The target was a putative thioesterase domain-containing protein from Gammaproteobacteria. Its binding site combined a helical surface, rich in hydrophobic side chains, with more polar residues at a helix end and in an adjoining loop.

Target sequence: MNGQQQQRLQAFSQQAITAIPLLQSMDVRFTAFSDYSLRVDMPLAPNINDKNTGFGGSIVALATTAGWAMLQLLMQGLSRDYQVLIVESHIRYLAPVTANCYALASVTESAMCAFYKMLNQRGSGRMTIQTGIEQDGRQLAVFTGTYKVTQRLPG

The binder was a nanobody (VHH) with this starting sequence: DVQLVESGGGLVQPGGSLRLSCVASGFTFSDYAVGWVRQAPGKGLEWVSAIVPGHLKVYADSVEGRFAISRDNAKNTLYLQMNRLKPEDTAVYYCAKELFFIERTGEVSVDIAGQGTQVTVSS

Predicted starting complex, target first:
Amino acid sequence: MNGQQQQRLQAFSQQAITAIPLLQSMDVRFTAFSDYSLRVDMPLAPNINDKNTGFGGSIVALATTAGWAMLQLLMQGLSRDYQVLIVESHIRYLAPVTANCYALASVTESAMCAFYKMLNQRGSGRMTIQTGIEQDGRQLAVFTGTYKVTQRLPG
Amino acid sequence: DVQLVESGGGLVQPGGSLRLSCVASGFTFSDYAVGWVRQAPGKGLEWVSAIVPGHLKVYADSVEGRFAISRDNAKNTLYLQMNRLKPEDTAVYYCAKELFFIERTGEVSVDIAGQGTQVTVSS
């Protein structure tokens, strides 16, 4: 990721955290974006449950945010007026989160081709994104989110 | 002001080739999705191809394998290489910045398009 892309990610991060107060409370950080993938970090401390592990609600919110943010970043080159909304999600918890963790959201190039084709033909599209929640390189939860993107005419 | 100027159209026999060009000004070319739409006589706009940030190239089913989109960011120019042309490819071709489907009417709508360049495929 070059310096211009890093600056774009930092600017997006500031806007997202300002617009969504829960993200500020979770102290999330958008740390890497490239090649249709996004990393979002979440510290354990503000997201702890009553057992000193990661709160399941925070883990879902982190994973949801990662897919949403990746699509928002990808849409910056296509339109200035768009909406990204999650319409369905599923999470499987594999093990407790016991330290600072991160979400990795990614899509394949072929999925992106199909999505852009749909967007260009219909003005809207759906994208299903699998997001892993990881700690020290180990996957501790698997999340799948289906997002709807609606493009509007620039006004 | 944003401007898009298409060129390279003409009359060609079936099976022939043409290369369309689109010179853009008034925006940073590499930051936007750009592409081609076409309008056959008596029909609405049909999306043909687009190139997006990160150089991903996408094509409508009707042209995939025959057309190749490319761009030269230094010259702010978008290209469409059209091979194995068919009579069905006869249309006015427009260069466009961003394309949207308007769900209520079913029509493709464009943010910016030029005047177009005519492509006629006929014996």
């Amino acid at each position: 990721m070059n310096g211009q892309q890093q600056q774009r990610l930092q600017a997006f991060s500031q806007q997202a955290i300002t617009a969504i107060p829960l993200l500020q409370s979770m102290d999330v950080r958008f740390t890497a974006f490239s090649d249709y993938s996004l990393r979002v970090d979440m510290p354990l401390a503000p997201n702890i449950n009553d057992k000193n592990t990661g709160f399941g609600g925070s883990i879902v919110a982190l994973a949801t945010t990662a897919g949403w943010a990746m699509l928002q970043l990808l849409m910056q080159g296509l339109s200035r007026d768009y909406q990204v909304l999650i319409v369905e999600s599923h999470i499987r918890y594999l093990a407790p989160v016991t330290a600072n963790c991160y979400a990795l959201a990614s899509v394949t190039e072929s999925a992106m081709c199909a999505f852009y084709k749909m967007l260009n033909q219909r003005g809207s599209g759906r994208m299903t994104i699998q997001t892993g929640i990881e700690q020290d390189g180990r996957q501790l939860a698997v999340f799948t989110g289906t997002y709807k993107v609606t493009q509007r005419l620039p006004g | 002001d944003v401007q898009l100027v298409e060129s390279g159209g003409g009359l060609v026999q079936p099976g022939g080739s043409l290369r369309l060009s689109c010179v853009a000004s008034g925006f940073t070319f590499s930051d936007y999705a750009v592409g081609w739409v076409r309008q056959a006589p008596g029909k609405g706009l049909e999306w043909v191809s687009a190139i997006v940030p990160g150089h991903l190239k996408v094509y409508a089913d009707s042209v995939e394998g025959r057309f190749a989109i490319s761009r030269d960011n230094a010259k702010n120019t978008l290209y469409l290489q059209m091979n194995r042309l068919k009579p069905e490819d006869t249309a006015v071709y427009y260069c466009a910045k961003e394309l949207f489907f308007i769900e209520r009417t079913g029509e493709v709508s464009v943010d910016i398009a030029g005047q177009g360049t005519q492509v006629t495929v006929s014996s």

Residues are numbered sequentially along each chain, not by an antibody scheme. All structures and binding outcomes here were computed, and none was measured. Each round was built on and compared with the baseline, the best design up to that point.

## Round 1: Asp111→Trp

Asp111→Trp was predicted to be deleterious and was dropped. Binder Asp111 had no consistent contact with the target in the starting design, and the variant could not be placed reliably, so the contacts did not explain the loss.

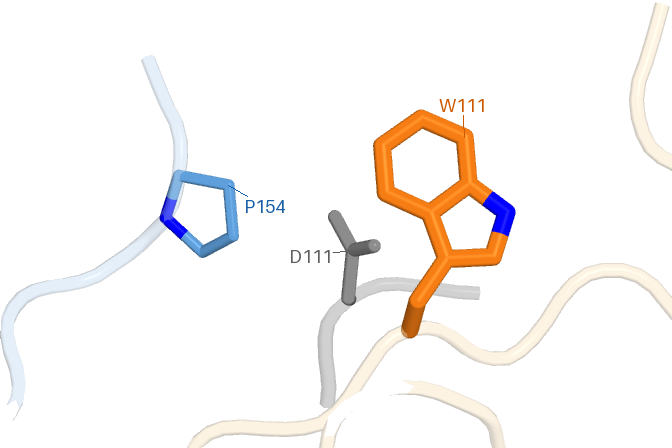
Asp111→Trp laid onto the earlier pose near target Pro154, with the old side chain gray, the new one orange and the target residue blue. Throughout, dashed lines are the polar contacts of just the one model drawn; only those that persist from model to model count as bonds in the text.

## Round 2: Gly54→Phe

With Gly54→Phe, the nanobody was expected to be a stronger binder, and it became the baseline. The glycine, in the CDR2 loop, had made no stable contact. The new ring lay against target Phe33, Leu74 and Met112, while neighboring binder Pro53 gained contacts with target Leu78 and Tyr116. Covering this hydrophobic patch probably accounted for the gain.

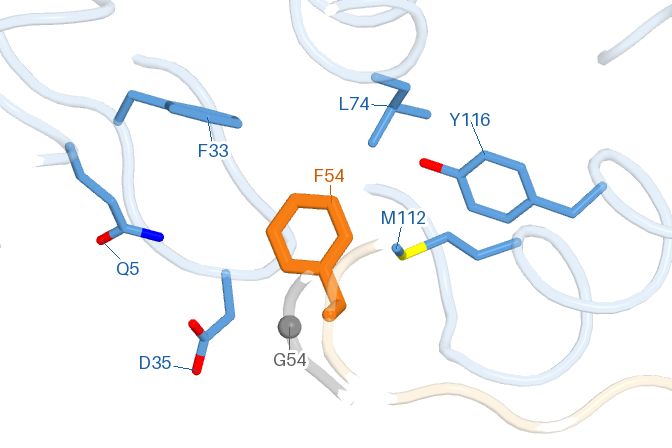
Gly54→Phe with target Phe33, Leu74, Met112 and Tyr116.

## Round 3: Val58→Trp

The predicted effect of Val58→Trp was strongly negative. Binder Val58 had rested against Cys113 on the target helix, whereas the variant had no dependable pose. An indole may have been too large for that spot.

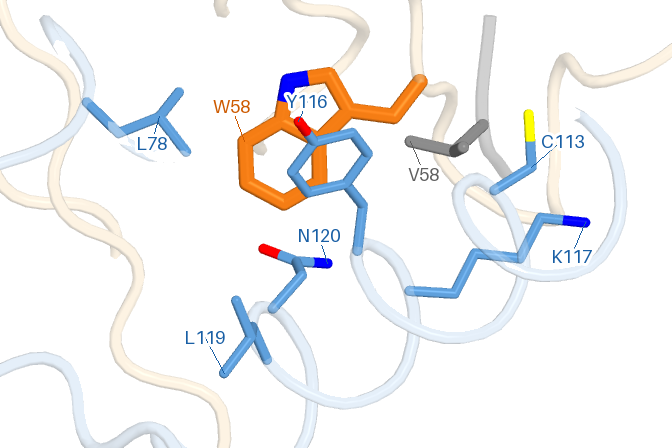
Val58→Trp with target Cys113, Tyr116, Lys117 and Asn120.

## Round 4: Val58→Asn

Val58→Asn made the nanobody far less likely to bind, by the model. No reliable complex emerged to show what became of the contact with target Cys113. Asparagine is close to valine in size but polar, which suggested that bulk was not the only constraint.

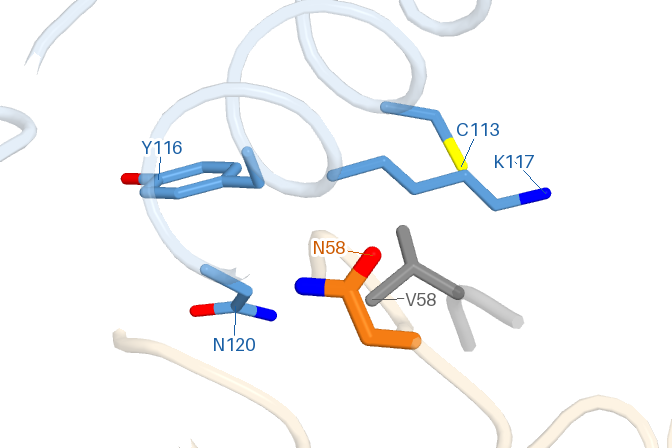
Val58→Asn beside target Cys113, Tyr116, Lys117 and Asn120.

## Round 5: Leu56→Phe

Leu56→Phe was predicted to be strongly deleterious. Binder Leu56 had nestled among Glu109, Met112, Cys113 and Tyr116, on successive turns of the target helix, and the variant's placement was uncertain. Although also hydrophobic, a rigid, flat ring may not have fitted a hollow that suited leucine.

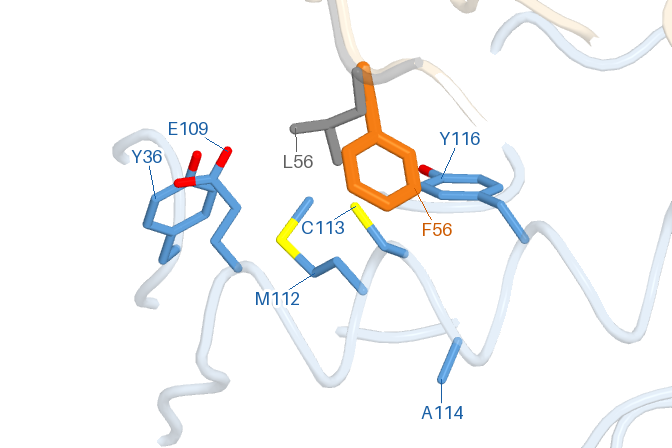
Leu56→Phe laid onto the earlier pose, with target Glu109, Met112, Cys113 and Tyr116.

## Round 6: Phe54→Leu and Ile102→Asp

Together, Phe54→Leu and Ile102→Asp were predicted to be neutral, and neither was kept. Binder Leu54 still touched target Leu74 but exchanged Phe33 and Met112 for Asp35 and Tyr36. Binder position 102 had no lasting contact before or after, while binder Phe100 picked up target Leu153 and Pro154. Another hydrophobic residue thus seemed acceptable at 54, although the two mutations could have offset each other.

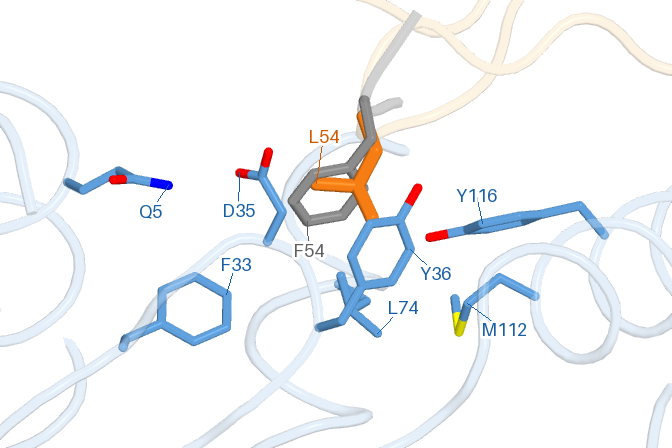
Phe54→Leu with target Phe33, Asp35, Tyr36, Leu74 and Met112.

## Round 7: Tyr59→Phe

Tyr59→Phe left predicted binding about the same, and the baseline stood. Either ring only grazed target Lys117, so the tyrosine hydroxyl appeared to contribute little.

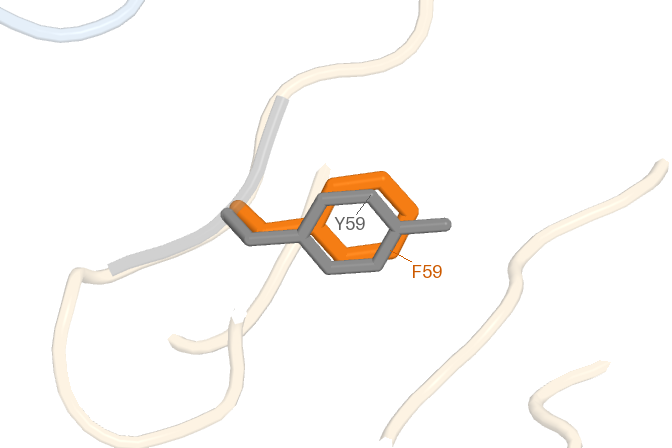
Tyr59→Phe, with no target residue near enough to be drawn.

## Round 8: Val58→Leu

The Val58→Leu variant was expected to be a much weaker binder. Valine's contact with target Cys113 again gave way to an uncertain pose, even though leucine is also aliphatic. Taken with tryptophan and asparagine, this suggested that position 58 needed a compact nonpolar side chain, perhaps with valine's β-branched shape.

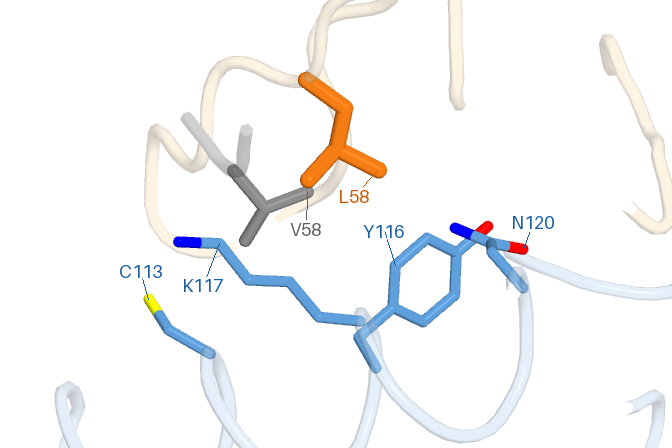
Val58→Leu near target Cys113, Tyr116, Lys117 and Asn120.

## Round 9: Val52→Gln

Val52→Gln had a large negative predicted effect. Binder Val52 had leaned on target Tyr116, and the model could not settle on a pose with glutamine there. A longer, polar side chain was probably a poor replacement for a small hydrophobic one against the aromatic ring.

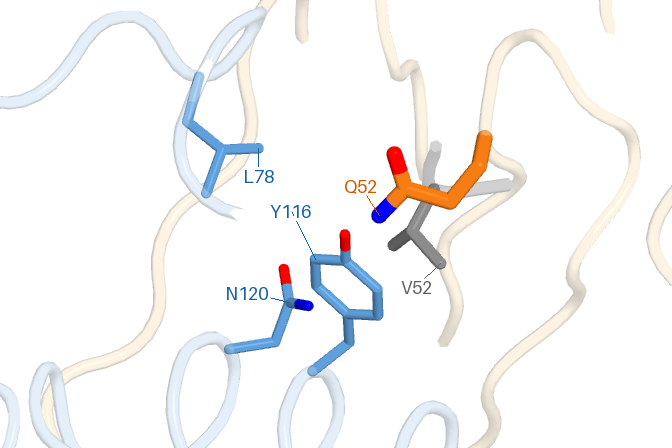
Val52→Gln laid onto the earlier pose, with target Leu78, Tyr116 and Asn120.

## Round 10: Glu98→Leu

After Glu98→Leu, binding was much less likely, by the model. Binder Glu98, at the start of CDR3, had touched target Ser79 and formed a hydrogen bond with it. The variant lacked a trustworthy pose, plausibly because a leucine side chain cannot make such a bond.

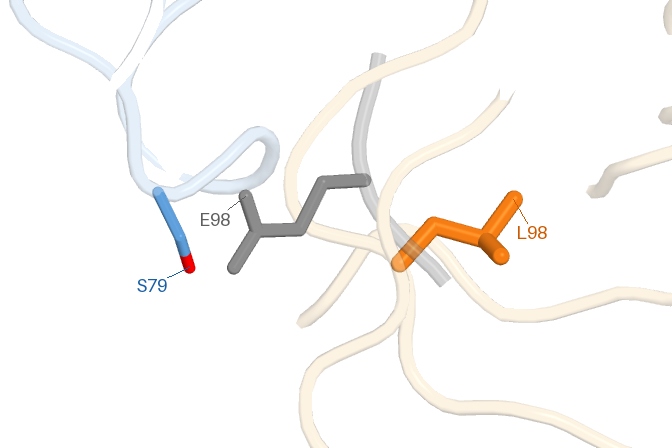
Glu98→Leu beside target Ser79.

## Round 11: Ala33→Thr and Ile102→Tyr

The combination of Ala33→Thr and Ile102→Tyr was predicted to be highly deleterious. In the baseline, binder Ala33 only brushed target Leu78, and binder Ile102 had no persistent partner. The variant could not be placed with confidence, and the loss could not be assigned to either mutation.

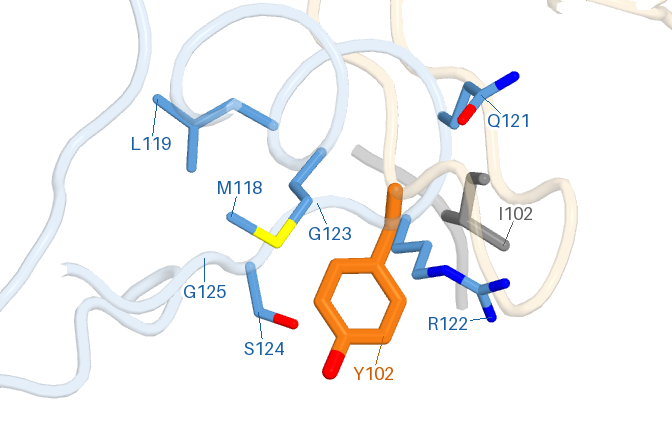
Ile102→Tyr laid onto the earlier pose, with target Gln121, Arg122, Gly123 and Ser124.

## Round 12: Ala33→Phe

The predicted effect of Ala33→Phe was neutral, so it was not adopted. The ring made fuller contact with target Leu78 than alanine had, but binder Pro53 lost that same leucine and binder Leu56 lost target Tyr116. The added bulk appeared to trade one contact for others.

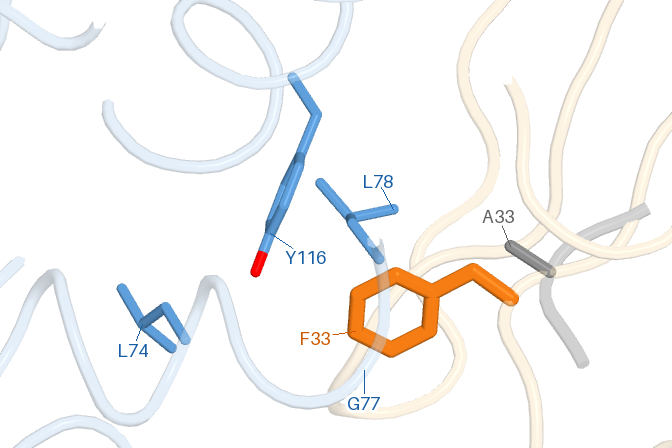
Ala33→Phe with target Leu74, Gly77, Leu78 and Tyr116.

## Round 13: Ala33→Gln

Ala33→Gln was predicted to be highly beneficial and joined Phe54 in the baseline. Where alanine had only skimmed target Leu78, glutamine reached from CDR1 to form a hydrogen bond with target Asn120. Binder Asp61 also gained a backbone hydrogen bond to target Gln121. Since phenylalanine had brought no net benefit, the amide's polar bond probably mattered more than its size.

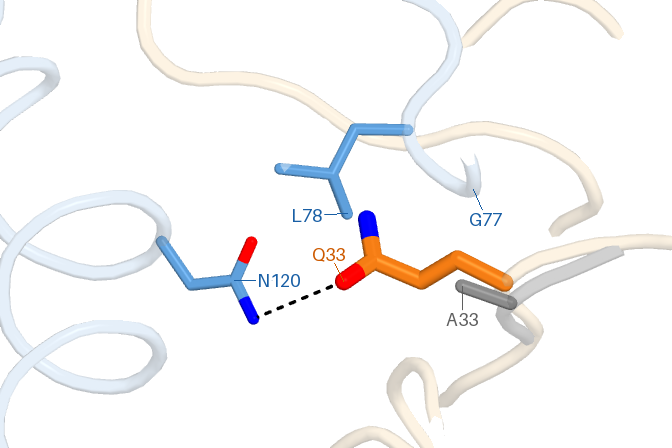
Ala33→Gln with target Gly77, Leu78 and Asn120.

## Round 14: Val52→Leu and Phe54→Gln

Val52→Leu with Phe54→Gln was expected to give a far weaker binder. Binder Leu52 kept the contact with target Tyr116. Binder Gln54 formed a hydrogen bond to the backbone of target Leu74, in place of the ring's packing against target Phe33, Tyr36, Leu74 and Met112.

Elsewhere, binder Pro53 came away from target Leu78 and Tyr116, and binder Asp61 lost its bond to target Gln121. A new backbone bond between binder Gln33 and target Gly77, and a contact between binder Glu98 and target Arg80, did not compensate. Uncovering the hydrophobic patch was a plausible cause, but neither mutation was tested alone.

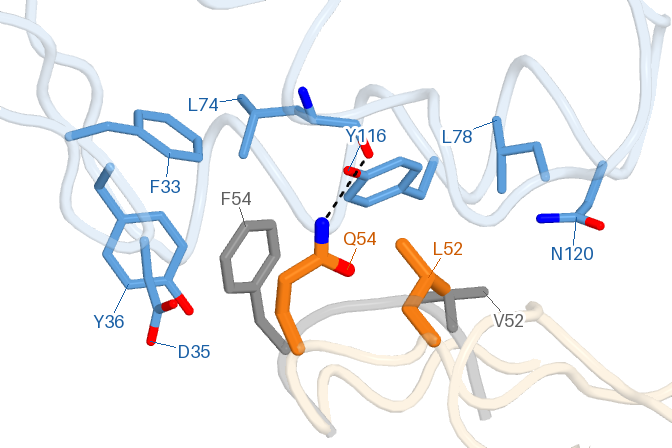
Phe54→Gln and Val52→Leu with target Phe33, Tyr36, Leu74, Leu78 and Tyr116.

## Round 15: Gln33→Pro

For Gln33→Pro, the predicted effect was sharply negative. Proline sat against target Gly77 and Leu78 but offered no hydrogen bond to Asn120. Binder Phe54 also lost target Met112, and binder Asp61 its bond to target Gln121, although binder Glu103 gained one to target Ser124. The result supported a role for the glutamine amide, though proline may also have strained the loop.

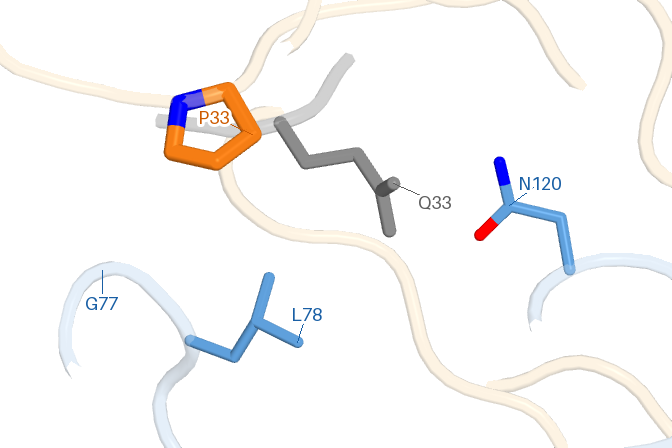
Gln33→Pro beside target Gly77, Leu78 and Asn120.

## Round 16: Tyr32→Ser and Phe100→Ile

Tyr32→Ser and Phe100→Ile together made the nanobody more likely to bind, by the model, and both entered the baseline. Binder position 32 had no regular target contact in either form, and binder Ile100 lay against target Arg80 as the phenylalanine had. Binder Asp61 lost its backbone bond to target Gln121, which suggested that this bond was dispensable. The contacts did not explain the gain, and neither mutation could be credited separately.

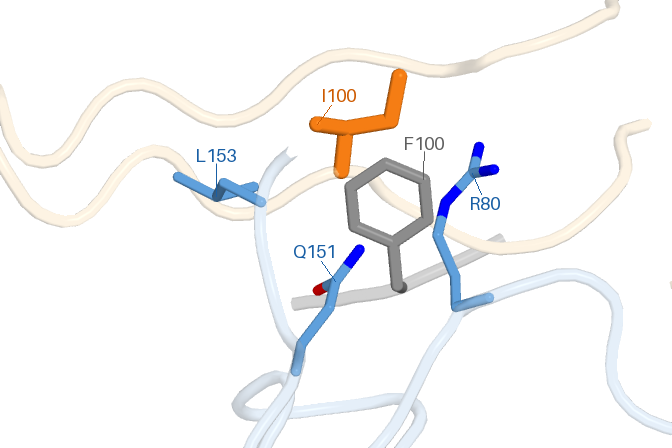
Phe100→Ile, with the old binder laid onto the new pose beside target Arg80, Gln151 and Leu153.

## Round 17: Ala50→His

Ala50→His was predicted to be severely deleterious and was not kept. Both side chains made only glancing contact with target Asn120, but binder Gln33 lost its hydrogen bond to that residue. Binder Leu99, Ile100 and Glu103 gained contacts with target Asn120, Pro154 and Leu153, respectively. The larger histidine may have disturbed a neighboring bond that was worth more than the added packing.

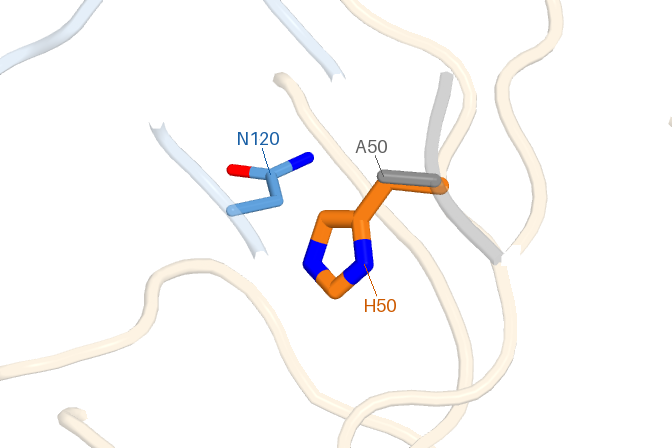
Ala50→His beside target Asn120.

## The final design

The best design came from round 16 and carried Tyr32→Ser, Ala33→Gln, Gly54→Phe and Phe100→Ile. It had a confidently modelled interface and was expected to be a much stronger binder than the start.

Final sequence: DVQLVESGGGLVQPGGSLRLSCVASGFTFSDSQVGWVRQAPGKGLEWVSAIVPFHLKVYADSVEGRFAISRDNAKNTLYLQMNRLKPEDTAVYYCAKELIFIERTGEVSVDIAGQGTQVTVSS

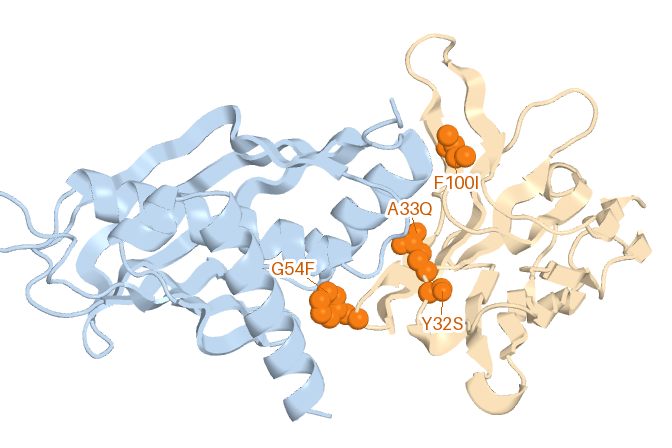
The final complex, with the target pale blue, the binder pale orange and the side chains that differ from the start as orange spheres.

## What the predictions favored

On the target's helical surface, the predictions favored closely fitted hydrophobic side chains. Binder Phe54 covered target Phe33, Leu74 and Met112, and leucine appeared tolerable in its place in a double mutant. Binder Val52, Pro53 and Leu56 gathered around target Tyr116, with binder Leu56 and Val58 meeting target Cys113.

Around that patch, they favored matched polar partners. Binder Gln33 formed a hydrogen bond with target Asn120, and binder Glu98 with the backbone of target Ser79 and Arg80. Acidic residues made salt bridges in the final model, binder Asp61 and Glu64 with target Lys117 and binder Asp111 with target Arg80, which binder Ile100 also touched. Binder Trp47 and Phe101 added aromatic packing around target Gln121, though neither was varied.

The predictions argued against larger side chains at binder positions 50, 56 and 58, polar ones at 52 and 58 (and possibly 54), and hydrophobic replacements for Gln33, Glu98 or Asp111. Extra contacts did not help when the hydrophobic packing or the bond to target Asn120 was lost along the way.